Engineer: The target is the Clostridia UPF0102 protein DCR23_03195: MDKAYIGAYGEFLTGRYLRDNGCEILDANYRCRLGEVDIIAADSKYIAFVEVKTRKKDSLIKASDAVDYNKRKRIIATAQFYLSKNPSSLQPRFDVAEVYLDGYRADKFNYIKNAYTAENF

The starting nanobody, numbered sequentially along its chain, is: EVQLVESGGGLVQPGGSLRLSCAASGRTSRIYAMGWFRQAPGKGRELVASIYIRDGKTYYPDSVEGRFTISRDNAKRMVYLQMNSLRAEDTAVYYCAAGLLPIFDDAVDYWGQGTQVTVSS

Predicted structure:
Amino acid sequence: MDKAYIGAYGEFLTGRYLRDNGCEILDANYRCRLGEVDIIAADSKYIAFVEVKTRKKDSLIKASDAVDYNKRKRIIATAQFYLSKNPSSLQPRFDVAEVYLDGYRADKFNYIKNAYTAENF
Amino acid sequence: EVQLVESGGGLVQPGGSLRLSCAASGRTSRIYAMGWFRQAPGKGRELVASIYIRDGKTYYPDSVEGRFTISRDNAKRMVYLQMNSLRAEDTAVYYCAAGLLPIFDDAVDYWGQGTQVTVSS
Repeated sequence: MDKAYIGAYGEFLTGRYLRDNGCEILDANYRCRLGEVDIIAADSKYIAFVEVKTRKKDSLIKASDAVDYNKRKRIIATAQFYLSKNPSSLQPRFDVAEVYLDGYRADKFNYIKNAYTAENF
Repeated sequence: EVQLVESGGGLVQPGGSLRLSCAASGRTSRIYAMGWFRQAPGKGRELVASIYIRDGKTYYPDSVEGRFTISRDNAKRMVYLQMNSLRAEDTAVYYCAAGLLPIFDDAVDYWGQGTQVTVSS
């Protein structure tokens, strides 16, 4: 399983989780000059900007590592741009999905709501 | 609602080539990924290629990598599968598929009707 496959499979699993838990997928792989967001999803209260971190089960790099400060800034800026083009009354939220894969199976999946916040929302 | 219509199937000799086409119509603005599946007699559907519509990234399982190429024409809402060096074991009904999420199994949102590919001397 190559790296491009692993990341997209992690996004696939995360999207299925979000739908199973009552969310609508609004967009995926959303990109602008400011950055990118892996999944944008919404329920009745929140619009979530989701970062998907995917690793192989035996990887030396763990998905549990926090989203660094610069990555958070880019995701927040991208979310602000998205909302300027797609106004919403829902409260923005920044989530992280941690995915560890064993072949074509999720070995471990952890979805962290409100993993970090933005002061300017 | 999305409609998918395949074309380009047929009879070909081993070592030959075919190009399959899939036309998408209807509410396609939120389609994130498209792909091709195949189903040989007595077997389940298996993914042979997928493409992420917005950025053009592609995925191929090991069994077809190097022989098949998926491509897109977003202006015409078309996706293609170029199949080269065809073998008898490539004989199957080929289905176009589309989804709001990355495609890795047959839990996709939309299916075409299928087009027969037969590789025989």

Analyst: All structures and binding effects here are computed, not measured.

Engineer: Is binding preserved, improved or reduced following A107L in the binder's CDR3?

Analyst: Preserved, by prediction, so the baseline stays. Ala107 has no steady contact, while leucine reaches the target's Arg16, and binder Lys57 picks up target Ala4. The extra contacts seem to add little.

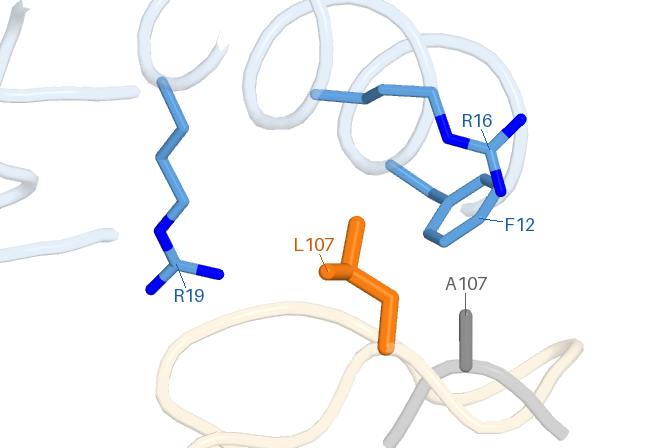
A107L near target Phe12, Arg16 and Arg19, with the old side chain gray, the new one orange and target residues blue. Dashes in these pictures mark polar contacts in a single prediction; the description keeps to bonds found in a majority of the models.

Engineer: What would you expect from Y52V, in CDR2?

Analyst: Stronger binding, probably, and this variant becomes the baseline. Tyr52 rests on the target's Ala8, whereas valine makes no lasting contact. Binder Lys57 gains target Ala4, and binder Pro102 loses target Phe12. The contacts don't explain the gain, though the ring may be too bulky here.

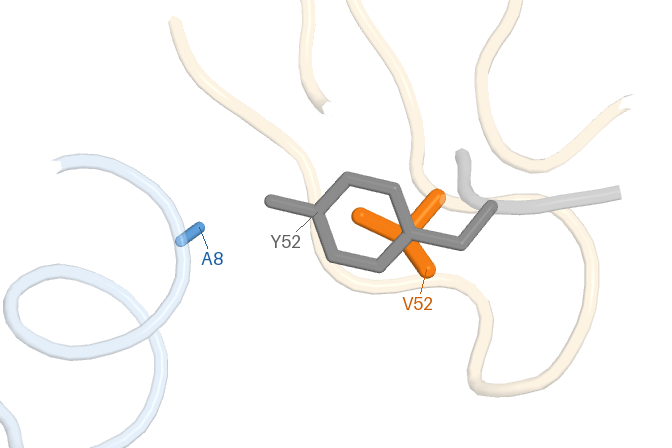
Y52V beside target Ala8.

Engineer: What does P102Y, in CDR3, do to affinity?

Analyst: It lowers predicted affinity sharply. Pro102 sits against the target's helical Ala8 and Glu11, and with tyrosine no reliable complex emerges. Proline's compact ring may both fit the helix and hold the loop's shape.

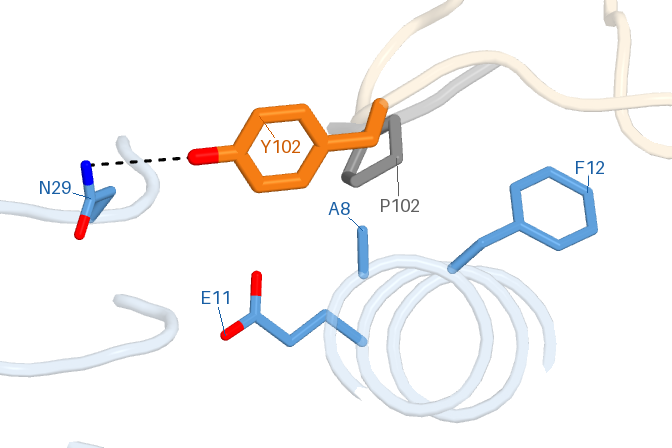
P102Y with target Ala8, Glu11, Phe12 and Asn29.

Engineer: How does binding fare with L101N next door?

Analyst: It is greatly reduced in the prediction. Leu101 lies against the target's Gly15, Ile25 and Ile39, where helix meets strands. The asparagine variant has no dependable placement, plausibly because a polar amide suits this greasy patch poorly.

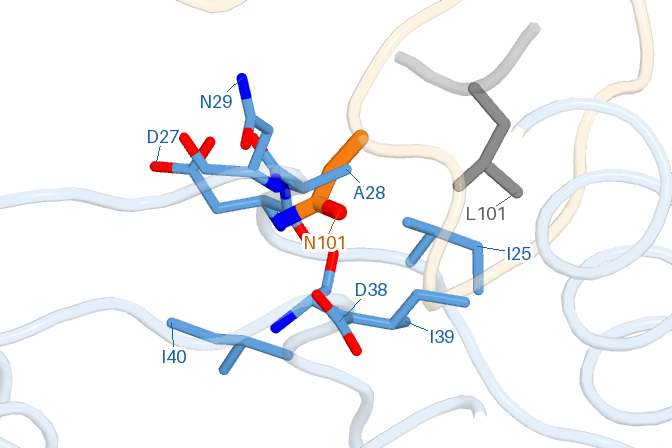
L101N overlaid on the baseline pose, near target Ile25, Ala28 and Ile39.

Engineer: What should I expect from D105N, also in CDR3?

Analyst: Much weaker binding, likely. Asp105 touches the target's Phe12 and forms a salt bridge with its Arg16. Asparagine is similar in shape but neutral, and leaves the binding mode uncertain, which suggests the charge matters.

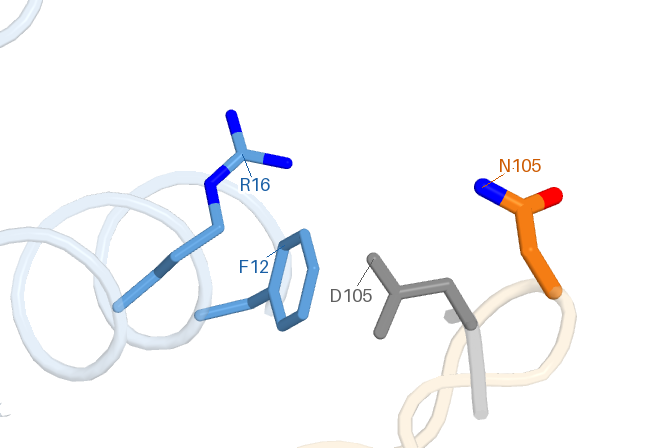
D105N beside target Phe12 and Arg16.

Engineer: What does K57N, in CDR2, do to affinity?

Analyst: It raises predicted affinity, so the baseline now carries Y52V/K57N. Lys57 leans on the target's Ala4, which asparagine only grazes. Shedding a long, charged side chain may help, but the contacts give no clear reason.

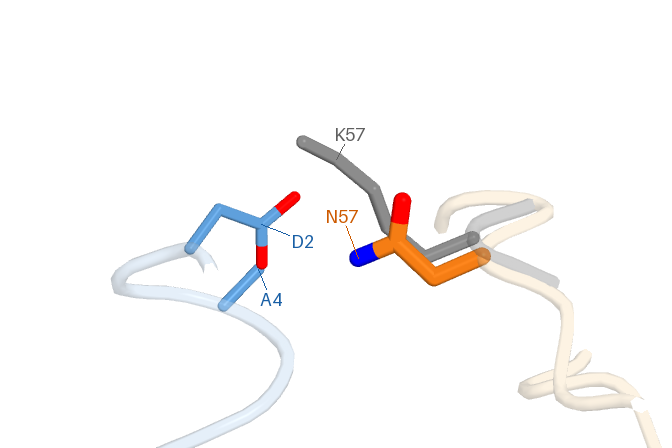
K57N near target Asp2 and Ala4.

Engineer: Is binding preserved, improved or reduced following L101W?

Analyst: Greatly reduced, by prediction. In this baseline Leu101 nestles against the target's Ile25, Ala28 and Ile39, while tryptophan yields no trustworthy complex. It is hydrophobic too, but probably too large for the space.

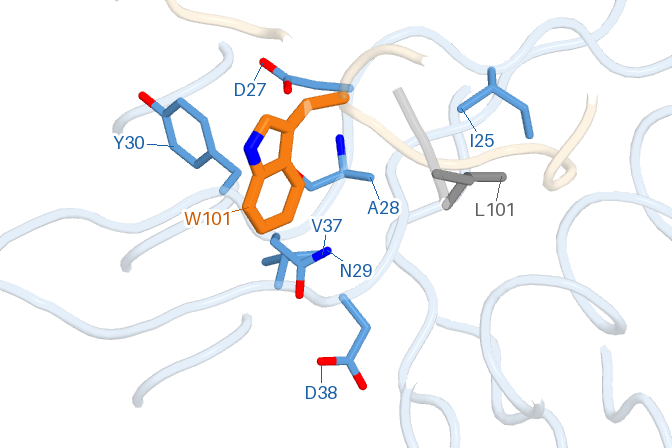
L101W overlaid on the baseline pose, near target Ile25, Asp27 and Ala28.

Engineer: What would you expect from D105V?

Analyst: Much weaker binding, probably. Asp105 contacts the target's Phe12, but valine holds no steady contact, and binder Ala107 meets that ring instead. Binder Arg30 and Arg54 also lose target Asp27 and Arg31, respectively. The Arg16 salt bridge isn't steady in this baseline, so lost charge is only a tentative explanation.

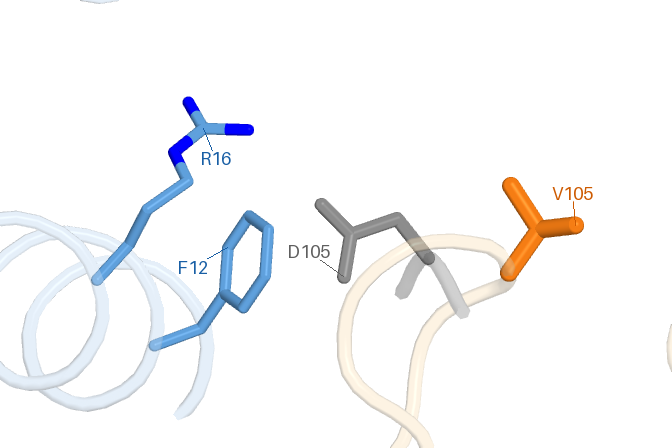
D105V beside target Phe12 and Arg16.

Engineer: What does L100F, in CDR3, do to affinity?

Analyst: It lowers it, in the prediction. Leu100 rests on the target's strand residue Ile25, whereas phenylalanine only brushes Ile25 and Ala28. A flat ring seems to fit there less well than a branched chain.

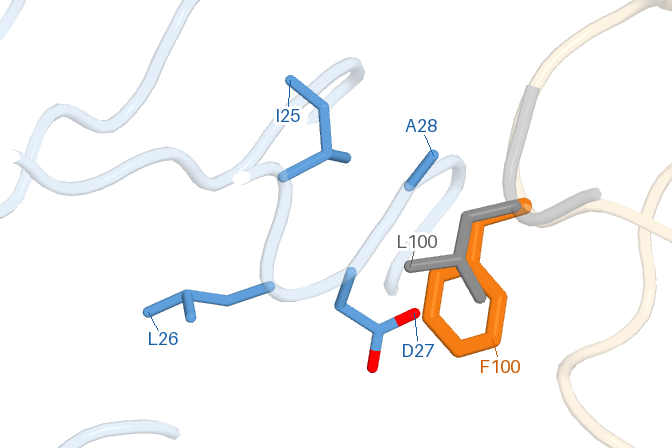
L100F by target Ile25, Leu26, Asp27 and Ala28.

Engineer: How does binding fare with F104D, in the same loop?

Analyst: Predicted binding is greatly reduced. Phe104 covers the target's Tyr5, Ala8, Tyr9 and Phe12, a largely aromatic helix face. With aspartate the binder shifts, and the new residue touches target Met1 and Phe12 and forms a salt bridge with Arg16. Binder Arg30 also trades a hydrogen bond to target Leu26's backbone for a salt bridge with Asp27. The new charge pairs apparently cannot replace the ring's packing.

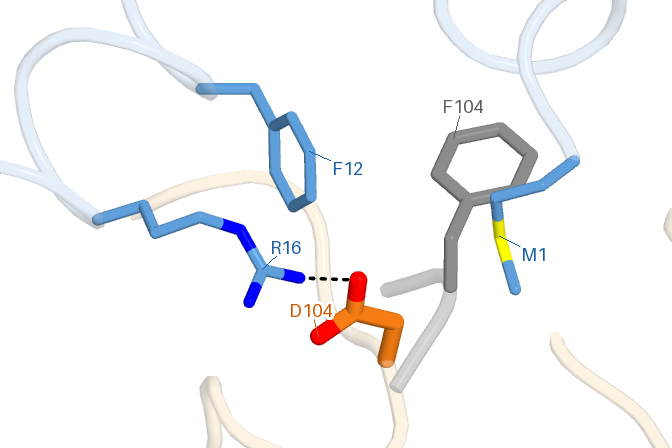
F104D with the old binder overlaid on the new pose, near target Met1, Phe12 and Arg16.

Engineer: What should I expect from D109I, further along CDR3?

Analyst: Much weaker binding, likely. Asp109 forms a salt bridge with the target's Arg19. Isoleucine cannot, and the variant finds no convincing position, so that pairing may help anchor the loop.

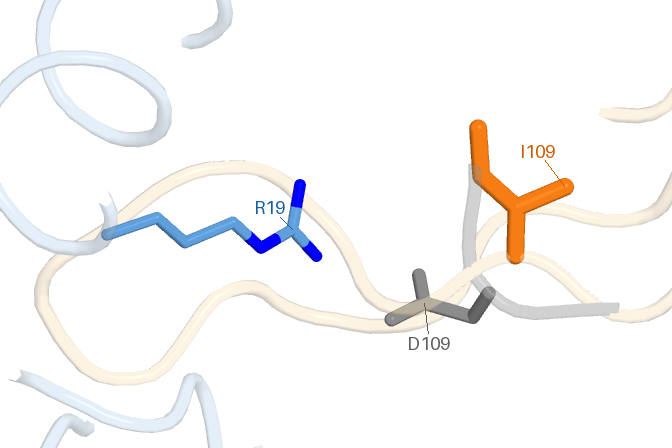
D109I overlaid on the baseline pose, near target Arg19.

Engineer: What does L101S do to affinity?

Analyst: It cuts predicted affinity sharply, with no reliable docking. Serine is small and polar, and presumably cannot replace leucine against the target's Ile25, Ala28 and Ile39. Alongside asparagine and tryptophan, this suggests both size and hydrophobicity count.

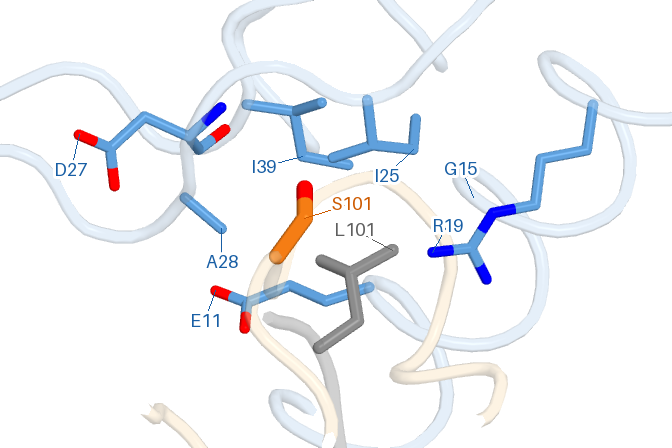
L101S overlaid on the baseline pose, near target Gly15, Ile25, Ala28 and Ile39.

Engineer: Is binding preserved, improved or reduced following D105I?

Analyst: Greatly reduced, as modelled. Asp105 touches the target's Phe12, which might seem to invite a hydrophobic partner, yet isoleucine gives no credible complex. As with valine, nonpolar bulk appears to be no substitute for the acid.

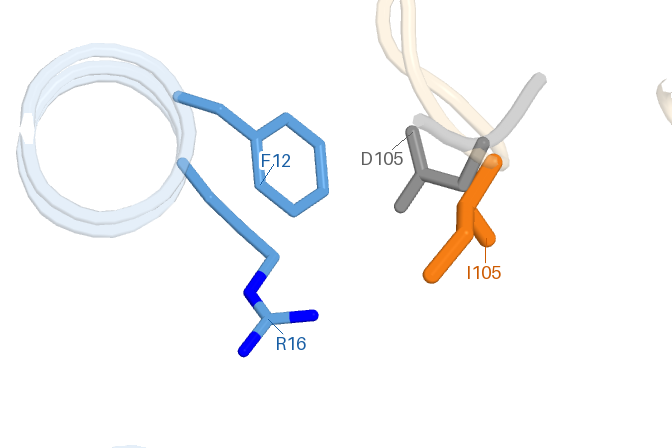
D105I overlaid on the baseline pose, near target Phe12 and Arg16.

Engineer: And what would you expect from D105S?

Analyst: Much weaker binding, probably. Serine stays polar where aspartate meets the target's Phe12, but its placement is unresolved too. Every replacement tried here removes the negative charge, which may complement nearby target Arg16 even without a steady salt bridge.

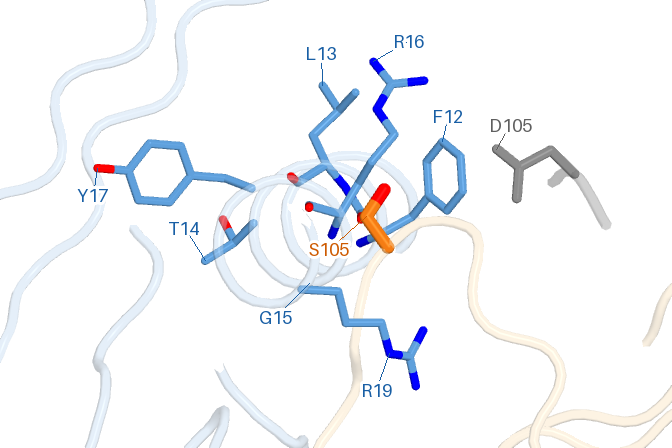
D105S overlaid on the baseline pose, near target Phe12, Arg16 and Arg19.

Engineer: What does V108A, in CDR3, do to affinity?

Analyst: It lowers predicted affinity greatly. Neither valine nor alanine steadily touches the target, although binder Tyr59 loses its contact with target Tyr5. The contacts hardly explain so large a drop; valine may support the loop from within.

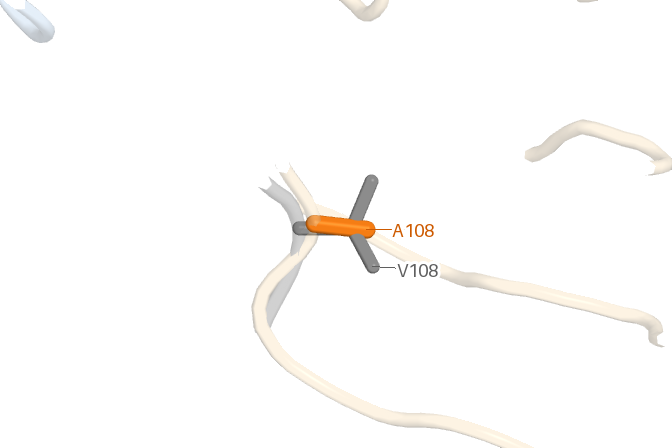
V108A, with no target residue close enough to be drawn.

Engineer: How does binding fare with V52L, in CDR2?

Analyst: It is greatly improved in the prediction, making Y52L/K57N the baseline. Leucine reaches the target's Ala8, which valine does not. Binder Tyr32 gains a hydrogen bond to target Glu11 and contact with Ala28, which binder Leu101 gives up. Binder Arg54 leaves the like-charged target Arg31 for a salt bridge with Asp27. Leucine seems to offer reach without tyrosine's bulk, perhaps letting the neighboring residues settle.

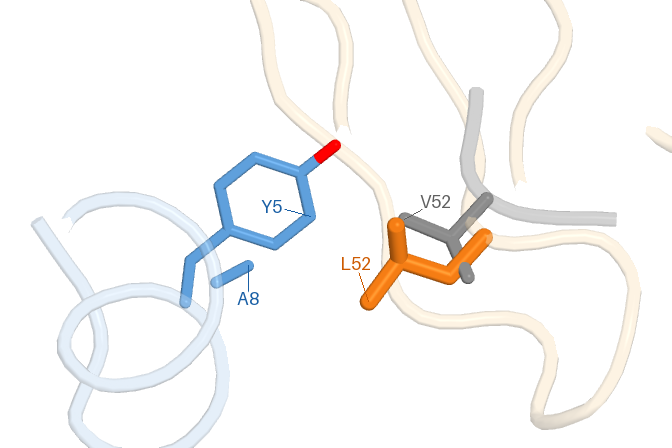
V52L beside target Tyr5 and Ala8.

Engineer: What should I expect from F104I?

Analyst: Weaker binding, likely. The binder's Phe104 now touches the target's Tyr5, Ala8, Tyr9, Phe12 and Tyr104. Isoleucine keeps Tyr5, Tyr9 and Phe12 but misses Ala8 and Tyr104, and binder Arg54 swaps its salt bridge with target Asp27 for a hydrogen bond to Asn29. Hydrophobicity seems to do part of the job, while the broad ring covers more.

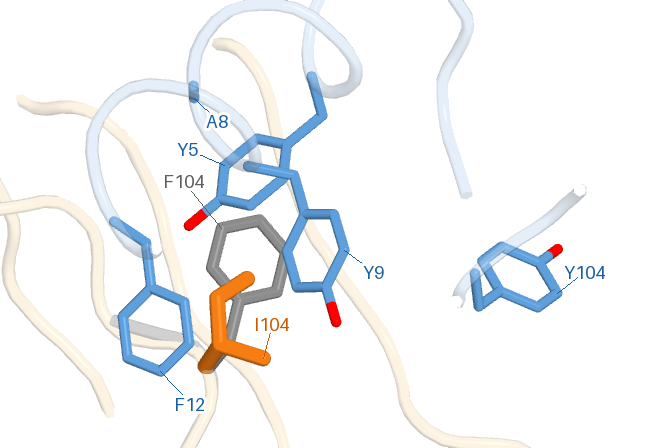
F104I among target Tyr5, Ala8, Tyr9, Phe12 and Tyr104.

Engineer: What does P102A do to affinity?

Analyst: It lowers predicted affinity sharply. Alanine keeps proline's contact with the target's Ala8 but loses Glu11. Binder Arg54 also gives up target Asp27 and the Ala28 backbone, ending up near the positive Arg31. Since both a smaller and a larger residue fare badly, proline's shape and rigidity probably matter.

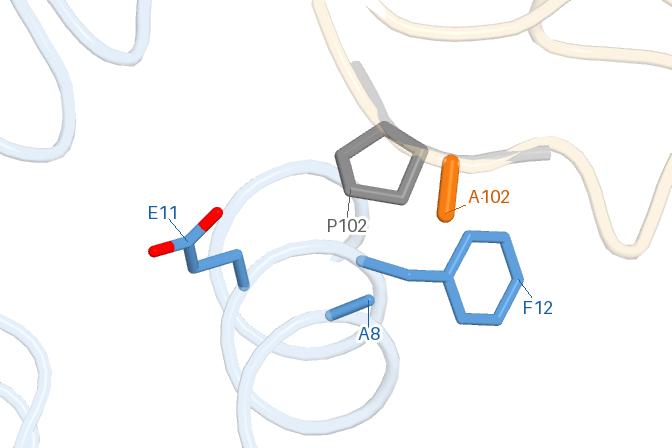
P102A beside target Ala8, Glu11 and Phe12.

Engineer: Which design is best overall?

Analyst: Y52L/K57N, which has a confidently modelled interface and is predicted to bind far better than the start: EVQLVESGGGLVQPGGSLRLSCAASGRTSRIYAMGWFRQAPGKGRELVASILIRDGNTYYPDSVEGRFTISRDNAKRMVYLQMNSLRAEDTAVYYCAAGLLPIFDDAVDYWGQGTQVTVSS

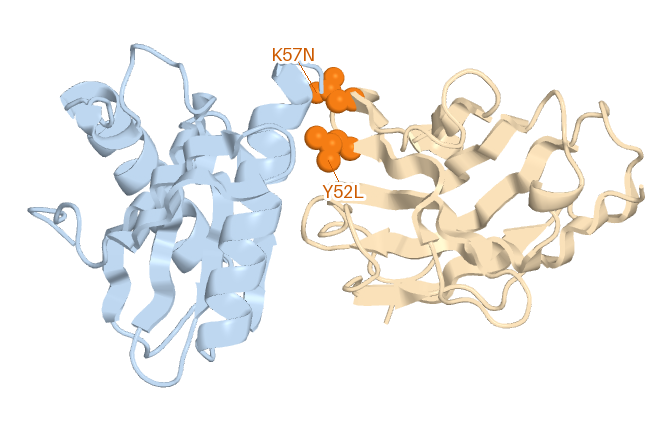
The final complex, with the target pale blue, the binder pale orange and the side chains that differ from the start as orange spheres.

Engineer: So what does this target want from a binder?

Analyst: The predictions favor a CDR3 with closely fitted hydrophobic residues: leucines at 100 and 101 against the target's Ile25 patch, proline at 102 over its Ala8 and Glu11, and phenylalanine at 104 on its aromatic helix face. They also favor aspartates at 105 and 109, near target Arg16 and Arg19, and valine at 108 despite its lack of contact.

In CDR2 they prefer leucine at 52, against target Ala8, and asparagine over lysine at 57, by target Tyr5. Binder Arg30, Tyr32 and Arg54 add polar contacts with target Leu26's backbone, Glu11 and Asp27, respectively, though no variant tests them directly.

The predictions disfavor large rings at binder positions 100 to 102, polar residues at 101, an acid at 104, trimming 102 or 108 to alanine, and neutralizing either aspartate.